# Changing a nanobody's contacts with a Dabb family protein

The starting design is a nanobody (VHH) that sits against a largely helical surface of its target, a Dabb family protein from Eubacteriales. All structures and effects on binding described here are computed, and none has been tested experimentally.

Target sequence: MIRHIVAWAHQKGFSAEENQHNAQKVKETLEALKGQIEGVVELEVLIDPLDTSDKSVMLISLFASQAALAAYQVHPAHLEAAGFVKSVMEERICLDFDLG

Starting nanobody, numbered sequentially along its chain: QVQLVESGGGLVQPGGSLRLSCAASGSGSRVIGRGWYRQAPGKQRELVAHIFSNGLILYADSVKGRFTISRDNAKNTVYLQMNSLKPEDTAVYYCNEIFAPLDSNGRPLPPLYDSWGQGTQVTVSS

Backbone model:
């Protein structure tokens, strides 16, 4: 099982209202991929950080294998979603762990 | 890789219009989106408008209703029509492309990358 975690900050230049709208759109767009892409075991996006959080949006997902994760990342639906995310978010970090 | 060339910037009075063009050349990538960012002196670069390969269009709230992004796939060119220009629109406007590189089999590779043009100055002065 591969744990795949990605977190972002809001891109500079958006208002607080825009940040909220963008985060909601990121959540909707990415969470929809579970129903569109085979091999996704879990996928959730968290968008309401506490004040102690260094990042504002987090994807937490689970894949059966490294091959499933790789197929997900190049899937056309994921590429479109990732493009939108890249246009409104910044400071991306990615954490991948093999859970055994 | 992709080269992006902007044109159409200039000096205009408030209430005026400009049309920016961004022609792209090159190969070896999957284009995910193209758009426009701007940077005013002393400020951070900000999104203006973006058009994605699936047809989704994104505008910053500050330009909605005044700016229109469009593309001509035959010319591999993206346009930004800027109407009702205000002094606060004064900035360098950069063309951006979001893309995935391709492997030797033509499949896209993560992660996604950006290409940037050199920028074109838009000045709106009274």
């Amino acid at each position: 099982m591969i744990r795949h975690i990605v977190a972002w900050a809001h891109q500079k230049g958006f208002s607080a209202e825009e940040n909220q709208h963008n985060a909601q759109k990121v959540k909707e767009t990415l969470e929809a991929l579970k129903g569109q892409i085979e091999g996704v075991v879990e996928l959730e996006v968290l968008i309401d950080p506490l004040d102690t959080s260094d990042k504002s949006v987090m994807l937490i997902s689970l894949f059966a294998s490294q091959a499933a994760l790789a197929a997900y990342q190049v899937h056309p639906a994921h590429l479109e979603a990732a493009g939108f995310v890249k246009s409104v978010m910044e400071e991306r970090i990615c954490l991948d762990f093999d859970l055994g | 890789q992709v080269q992006l060339v902007e044109s159409g910037g200039g000096l205009v009075q408030p209430g005026g219009s400009l049309r920016l063009s961004c022609a792209a050349s090159g190969s070896g990538s999957r284009v995910i989106g193209r758009g426009w960012y701007r940077q005013a002196p002393g400020k951070q670069r900000e999104l203006v408008a973006h058009i994605f390969s699936n047809g989704l269009i994104l505008y910053a709230d500050s330009v909605k209703g005044r700016f229109t992004i469009s593309r001509d796939n035959a010319k591999n060119t993206v346009y930004l029509q800027m109407n009702s220009l205000k002094p606060e629109d004064t900035a360098v406007y950069y063309c951006n492309e979001i893309f995935a590189p391709l492997d030797s089999n033509g499949r896209p590779l993560p992660p996604l990358y950006d290409s940037w043009g050199q920028g074109t100055q838009v000045t709106v002065s009274s």

The binder's three variable loops gather on the target helix that carries L79 through S87. In CDR1, I32 rests on target L79. In CDR2, F52 covers target G83, F84 and S87, L56 and L58 also lean on F84, and S53 and N54 hydrogen-bond to target E80. CDR3 lays I98, P108, P110 and L112 along the surface from target V74 to S87, and its D114 forms a salt bridge with target K86. The framework adds contacts with target K12, G13, F14, E18 and S87.

Design 1. Provided I98→Q/D114→E is present, the binder's hold on the target is predicted to loosen greatly. In CDR3, I98 lies against target G83, K86 and S87, while D114 pairs with K86. Glutamine brings a polar amide to a packing position, and glutamate keeps the charge but extends it. The variant has no reliable modeled placement, and the effects of the two changes cannot be separated. The starting design stays.

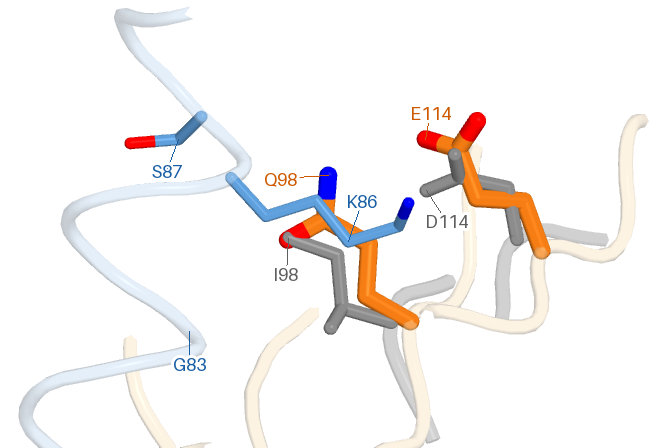
I98→Q/D114→E near target G83, K86 and S87, with old side chains gray, new ones orange and target residues blue. Here and below, any dashes link polar atoms that lie close in one sampled model; the description keeps to bonds found in a majority of the models.

Design 2. Introduced into the binder, L56→P/L109→N gives a lower predicted affinity. L56 in CDR2 rests on target F84, whereas L109 in CDR3 has no consistent target partner. Proline might cost that packing or distort the loop, but the new contacts are uncertain and the asparagine could also contribute. Neither change is kept.

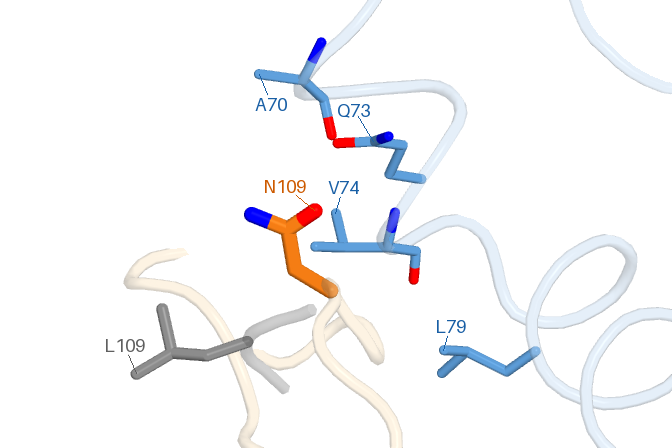
L109→N near target A70, Q73, V74 and L79.

Design 3. The next changes are F52→Y/P108→V, and predicted binding improves. In CDR2, tyrosine keeps an aromatic ring on target G83 and F84 and gains a hydrogen bond to S87, a natural partner for its hydroxyl. In CDR3, valine touches target V74 as well as the L79 that proline reaches. Binder I98 loses its contact with S87. Either change could account for the gain, and both are carried forward in the best design so far.

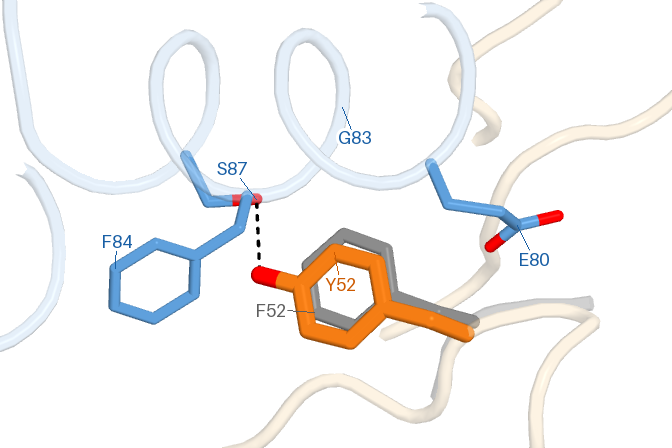
F52→Y beside target E80, G83, F84 and S87.

Design 4. All told, the I98→H variant is predicted to bind far more weakly than this new best. The CDR3 isoleucine covers target G83 and K86. Glycine leaves the helix backbone exposed, and a flat, polar imidazole may fit there less well than a branched hydrocarbon. The model cannot place the variant with confidence, and I98 stays.

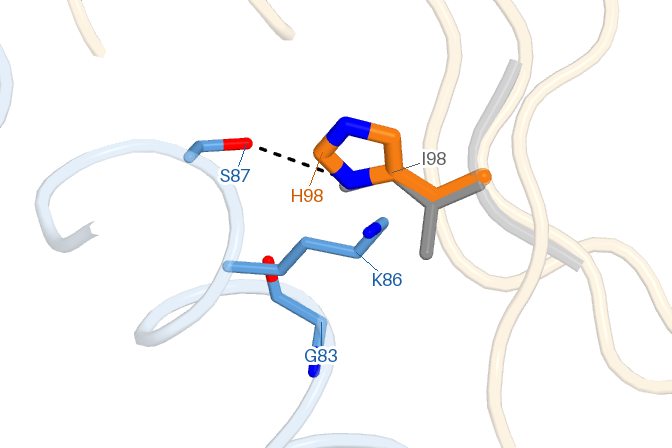
I98→H beside target G83, K86 and S87.

Design 5. Once V108→W is made, the modeled interaction is severely undermined. Valine in CDR3 touches target V74 and L79, but tryptophan keeps only L79, and binder P110 also loses V74. The large indole probably pushes the loop away from this nonpolar patch. A new salt bridge between binder R30 and target E80 does not make up the loss, so V108 stays.

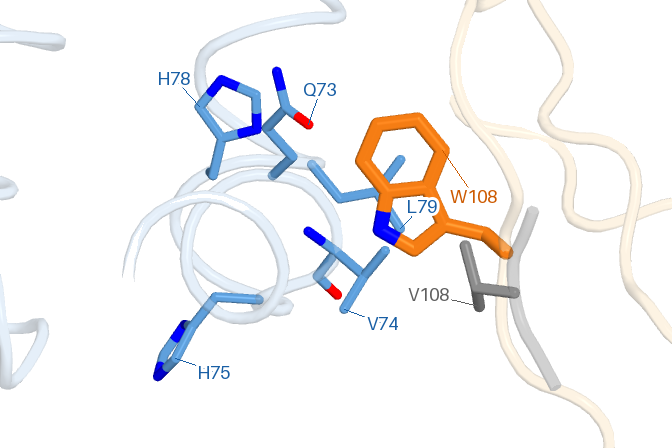
V108→W near target Q73, V74, H75, H78 and L79.

Design 6. The Y113→N variant is expected to engage the target much less strongly than the best design so far. Y113 in CDR3 only grazes target K86, and the variant finds no dependable position, so direct contacts do not explain the drop. The ring may support the loop between binder L112 and D114. Tyrosine is retained.

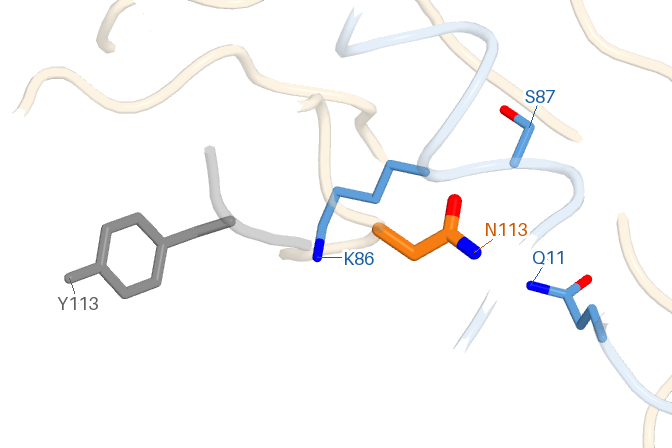
Y113→N near target Q11, K86 and S87.

Design 7. With Y52→R present, the binder's computed hold loosens sharply. The CDR2 tyrosine lies over target G83 and F84 and hydrogen-bonds to S87. Arginine's contacts remain unresolved. Both phenylalanine and tyrosine pack at this site, which suggests that it needs an aromatic ring that a flexible, charged chain cannot replace. Y52 stays.

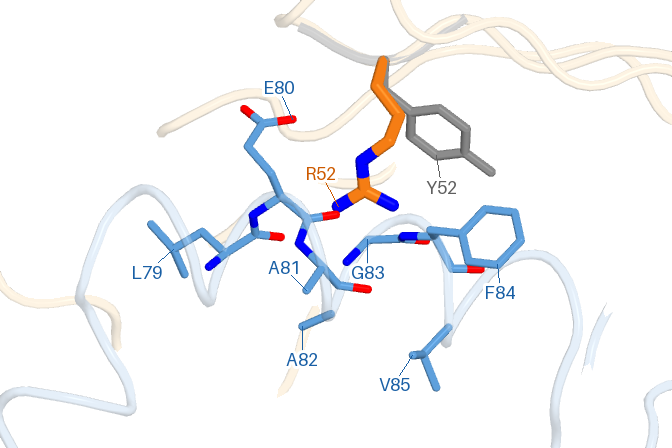
Y52→R along the target stretch from L79 to V85.

Design 8. Introducing S53→H leaves the predicted affinity badly compromised. Serine in CDR2 hydrogen-bonds to target E80, while histidine hardly brushes it. Histidine can also donate a hydrogen bond, but its larger ring apparently cannot adopt the geometry that the short hydroxyl side chain allows. Serine is kept.

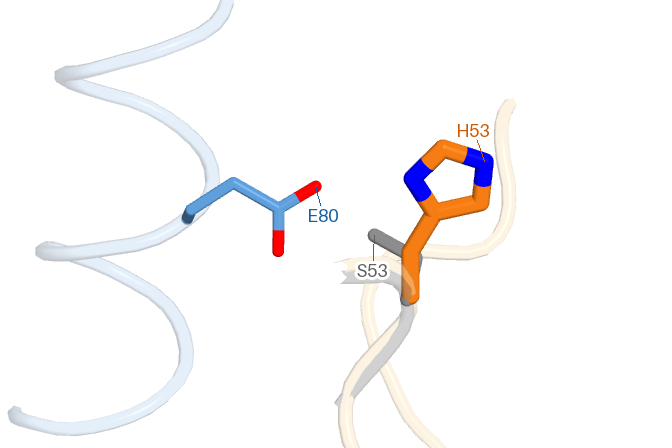
S53→H beside target E80.

Design 9. Here the change is I32→H, and modeled binding worsens greatly. Isoleucine in CDR1 meets target L79, one aliphatic side chain against another. A polar ring is likely to be a poorer partner for leucine, although no trustworthy arrangement of the variant emerges to confirm this. The change is dropped.

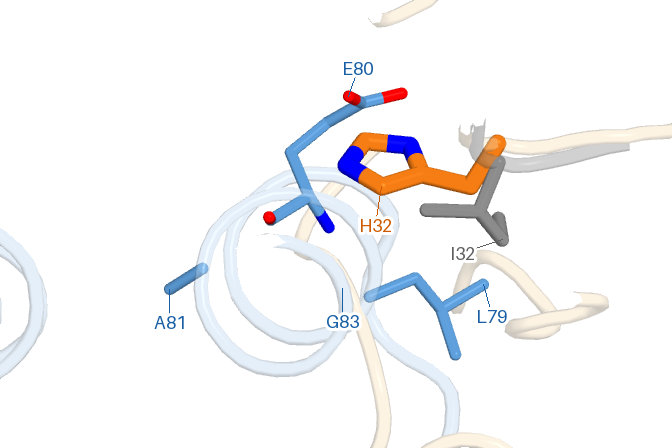
I32→H near target L79, E80, A81 and G83.

Design 10. Overall, the S53→K variant is predicted to bind far more weakly. Lysine might seem a good match for target E80, the hydrogen-bond partner of this CDR2 serine, yet the variant settles into no clear binding position. Together with the histidine result, this suggests that small size and precise reach matter more here than opposite charge. S53 remains.

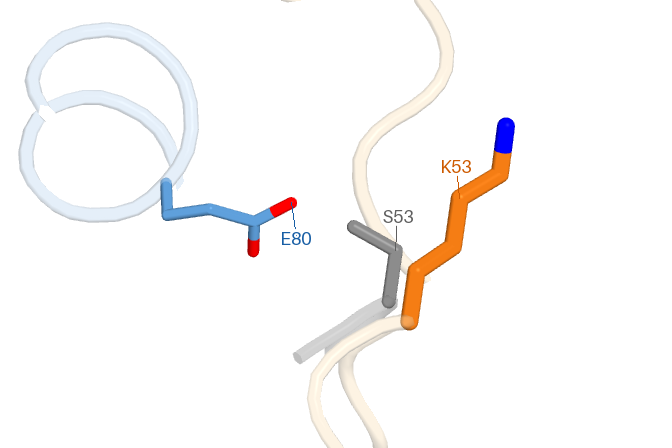
S53→K beside target E80.

Design 11. Once L112→F is made, the computed interaction is greatly weakened. Leucine in CDR3 nestles against target A82 and K86, whose long side chain offers nonpolar surface below its charged tip. Phenylalanine is also hydrophobic, so its larger, rigid shape is the likelier problem, though its contacts cannot be assigned. Leucine stays.

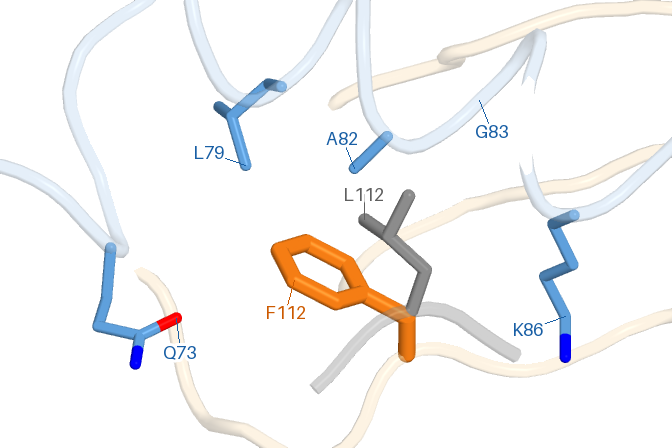
L112→F near target Q73, L79, A82, G83 and K86.

Design 12. The F99→Y variant is predicted to engage the target about as strongly as the best design so far. Neither ring at this CDR3 position makes a lasting target contact, so the added hydroxyl seems to have little to gain or disturb. The change is not carried forward.

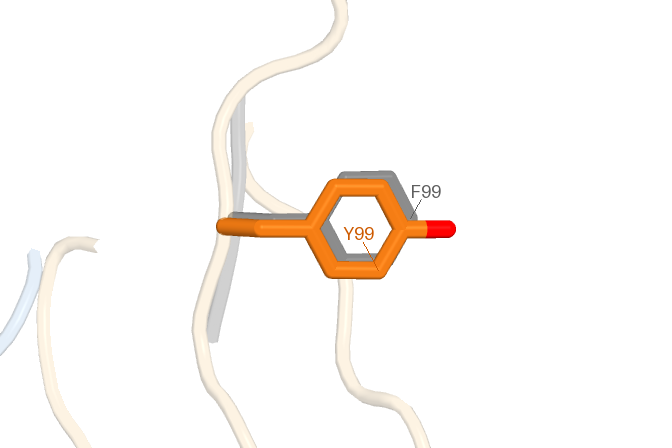
F99→Y, with no target residue close enough to draw.

Design 13. Provided D114→G is present, the binder's hold is expected to slacken greatly. Aspartate in CDR3 both rests against target K86 and pairs with its positive charge. Glycine cannot form that salt bridge and also makes the backbone more flexible. Either effect could explain why the variant lacks a well-defined placement. D114 is retained.

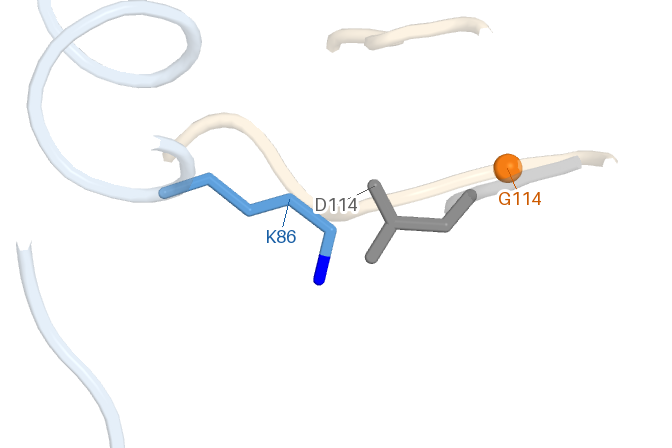
D114→G beside target K86.

Design 14. Introduced into the binder, I32→V gives a much lower predicted affinity. Valine keeps the branched, nonpolar character of this CDR1 residue but is one carbon smaller. Its contacts are uncertain, though it may fall short of target L79. Since histidine also fares poorly, the site appears to need both isoleucine's shape and its hydrophobicity. I32 stays.

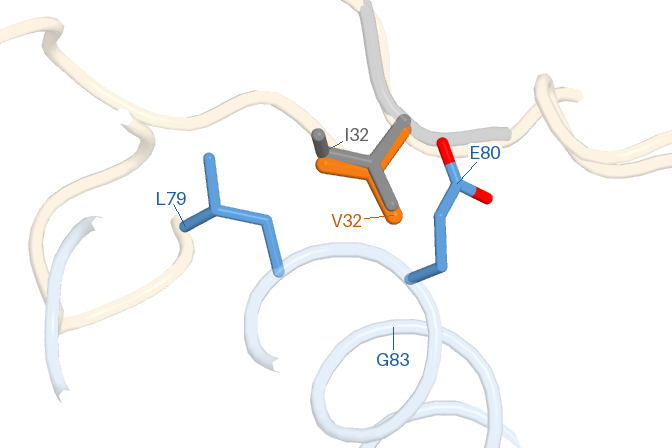
I32→V near target L79, E80 and G83.

Design 15. The changes here are I98→M/L112→P, and computed binding worsens steeply. The original CDR3 residues together cover target A82, G83 and K86. Methionine gives up branching, while proline shortens the side chain's reach and constrains the backbone. No convincing complex results, and the loss cannot be assigned to either change alone. Both are discarded.

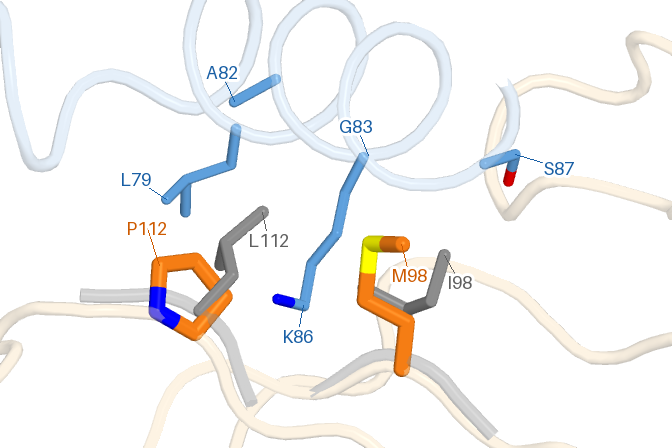
I98→M/L112→P near target L79, A82, G83, K86 and S87.

Design 16. All told, the L112→G variant is expected to bind much more weakly. Glycine removes the CDR3 side chain that meets target A82 and K86, and the binder's position becomes uncertain. With the larger phenylalanine also disfavored, and proline unhelpful in combination, the site seems to suit a medium-sized aliphatic group. L112 remains.

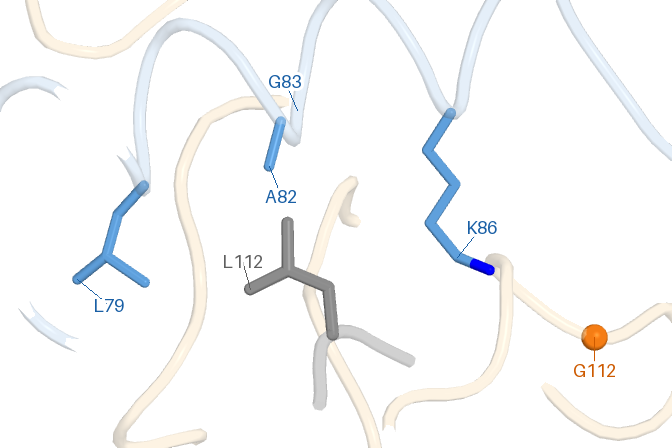
L112→G near target L79, A82, G83 and K86.

Design 17. Once V108→Y is made, the predicted interaction is heavily undermined. Valine in CDR3 spans target V74 and L79, whereas tyrosine's contacts cannot be established. The result echoes tryptophan: a site that accommodates proline and valine probably has too little room for a large aromatic ring. Valine is kept.

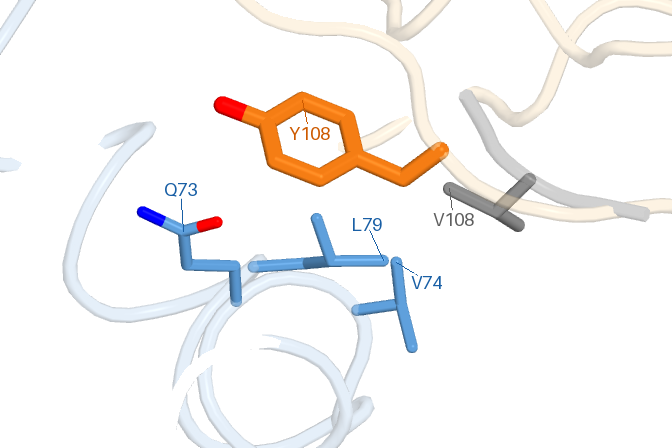
V108→Y near target Q73, V74 and L79.

Design 18. The N54→R variant is predicted to engage the target more strongly than the best design so far. In that design, the CDR2 asparagine simply rests on target E80. Arginine extends the packing to target A77 and recovers the backbone hydrogen bond to E80 seen at the start. Binder G55 gains a backbone hydrogen bond to E80, and binder Y52 now touches E80 too, while binder Q44 and P110 lose target K12 and V74, respectively. No salt bridge appears for the arginine, so the gain may come more from a better-seated loop than from charge pairing. The change is kept.

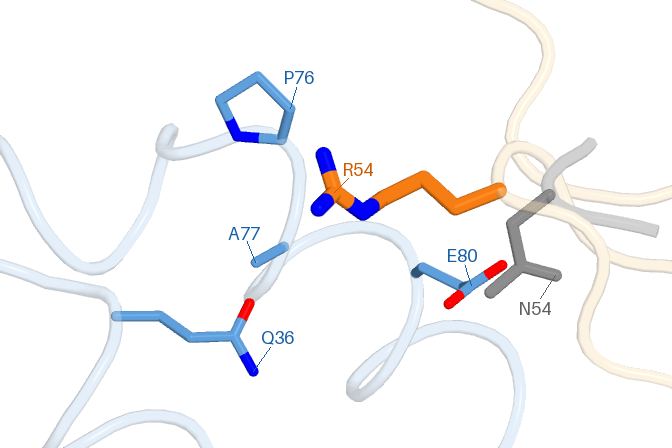
N54→R near target Q36, P76, A77 and E80.

The best design overall is design 18, which carries F52→Y/N54→R/P108→V. It is predicted to bind far better than the starting design, and its interface is modeled with moderate confidence.

Final sequence: QVQLVESGGGLVQPGGSLRLSCAASGSGSRVIGRGWYRQAPGKQRELVAHIYSRGLILYADSVKGRFTISRDNAKNTVYLQMNSLKPEDTAVYYCNEIFAPLDSNGRVLPPLYDSWGQGTQVTVSS

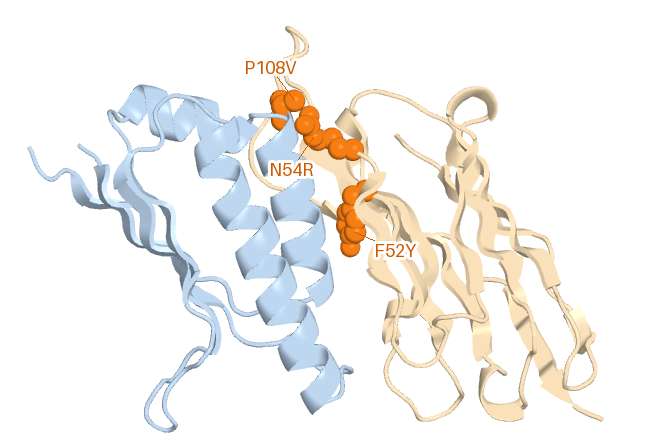
The final complex, with the target pale blue, the binder pale orange and the side chains from F52→Y/N54→R/P108→V as orange spheres.

The predictions favor a binder that fits closely along the target from V74 to S87, with polar contacts at E80, K86 and S87. In CDR2, they favor tyrosine at 52, whose ring covers target G83 and F84 and whose hydroxyl can reach S87, although it is tested only alongside binder V108. Target E80 is best served by keeping the small serine at binder position 53 and placing arginine at 54, with backbone hydrogen bonds from positions 54 to 56. Binder leucines 56 and 58 complete the packing on target F84.

Elsewhere, the models favor aliphatic side chains of closely matched size: binder I32 on target L79, I98 on G83, V108 on V74 and L79, and L112 on A82 and K86. Binder D114 supplies the negative charge for target K86, and binder Y113 is worth keeping despite its slight contact. The predictions argue against large aromatics at binder positions 108 and 112, histidine at 32 and 98, arginine at 52, bulky replacements at 53, and trimming the side chains at 32, 112 or 114.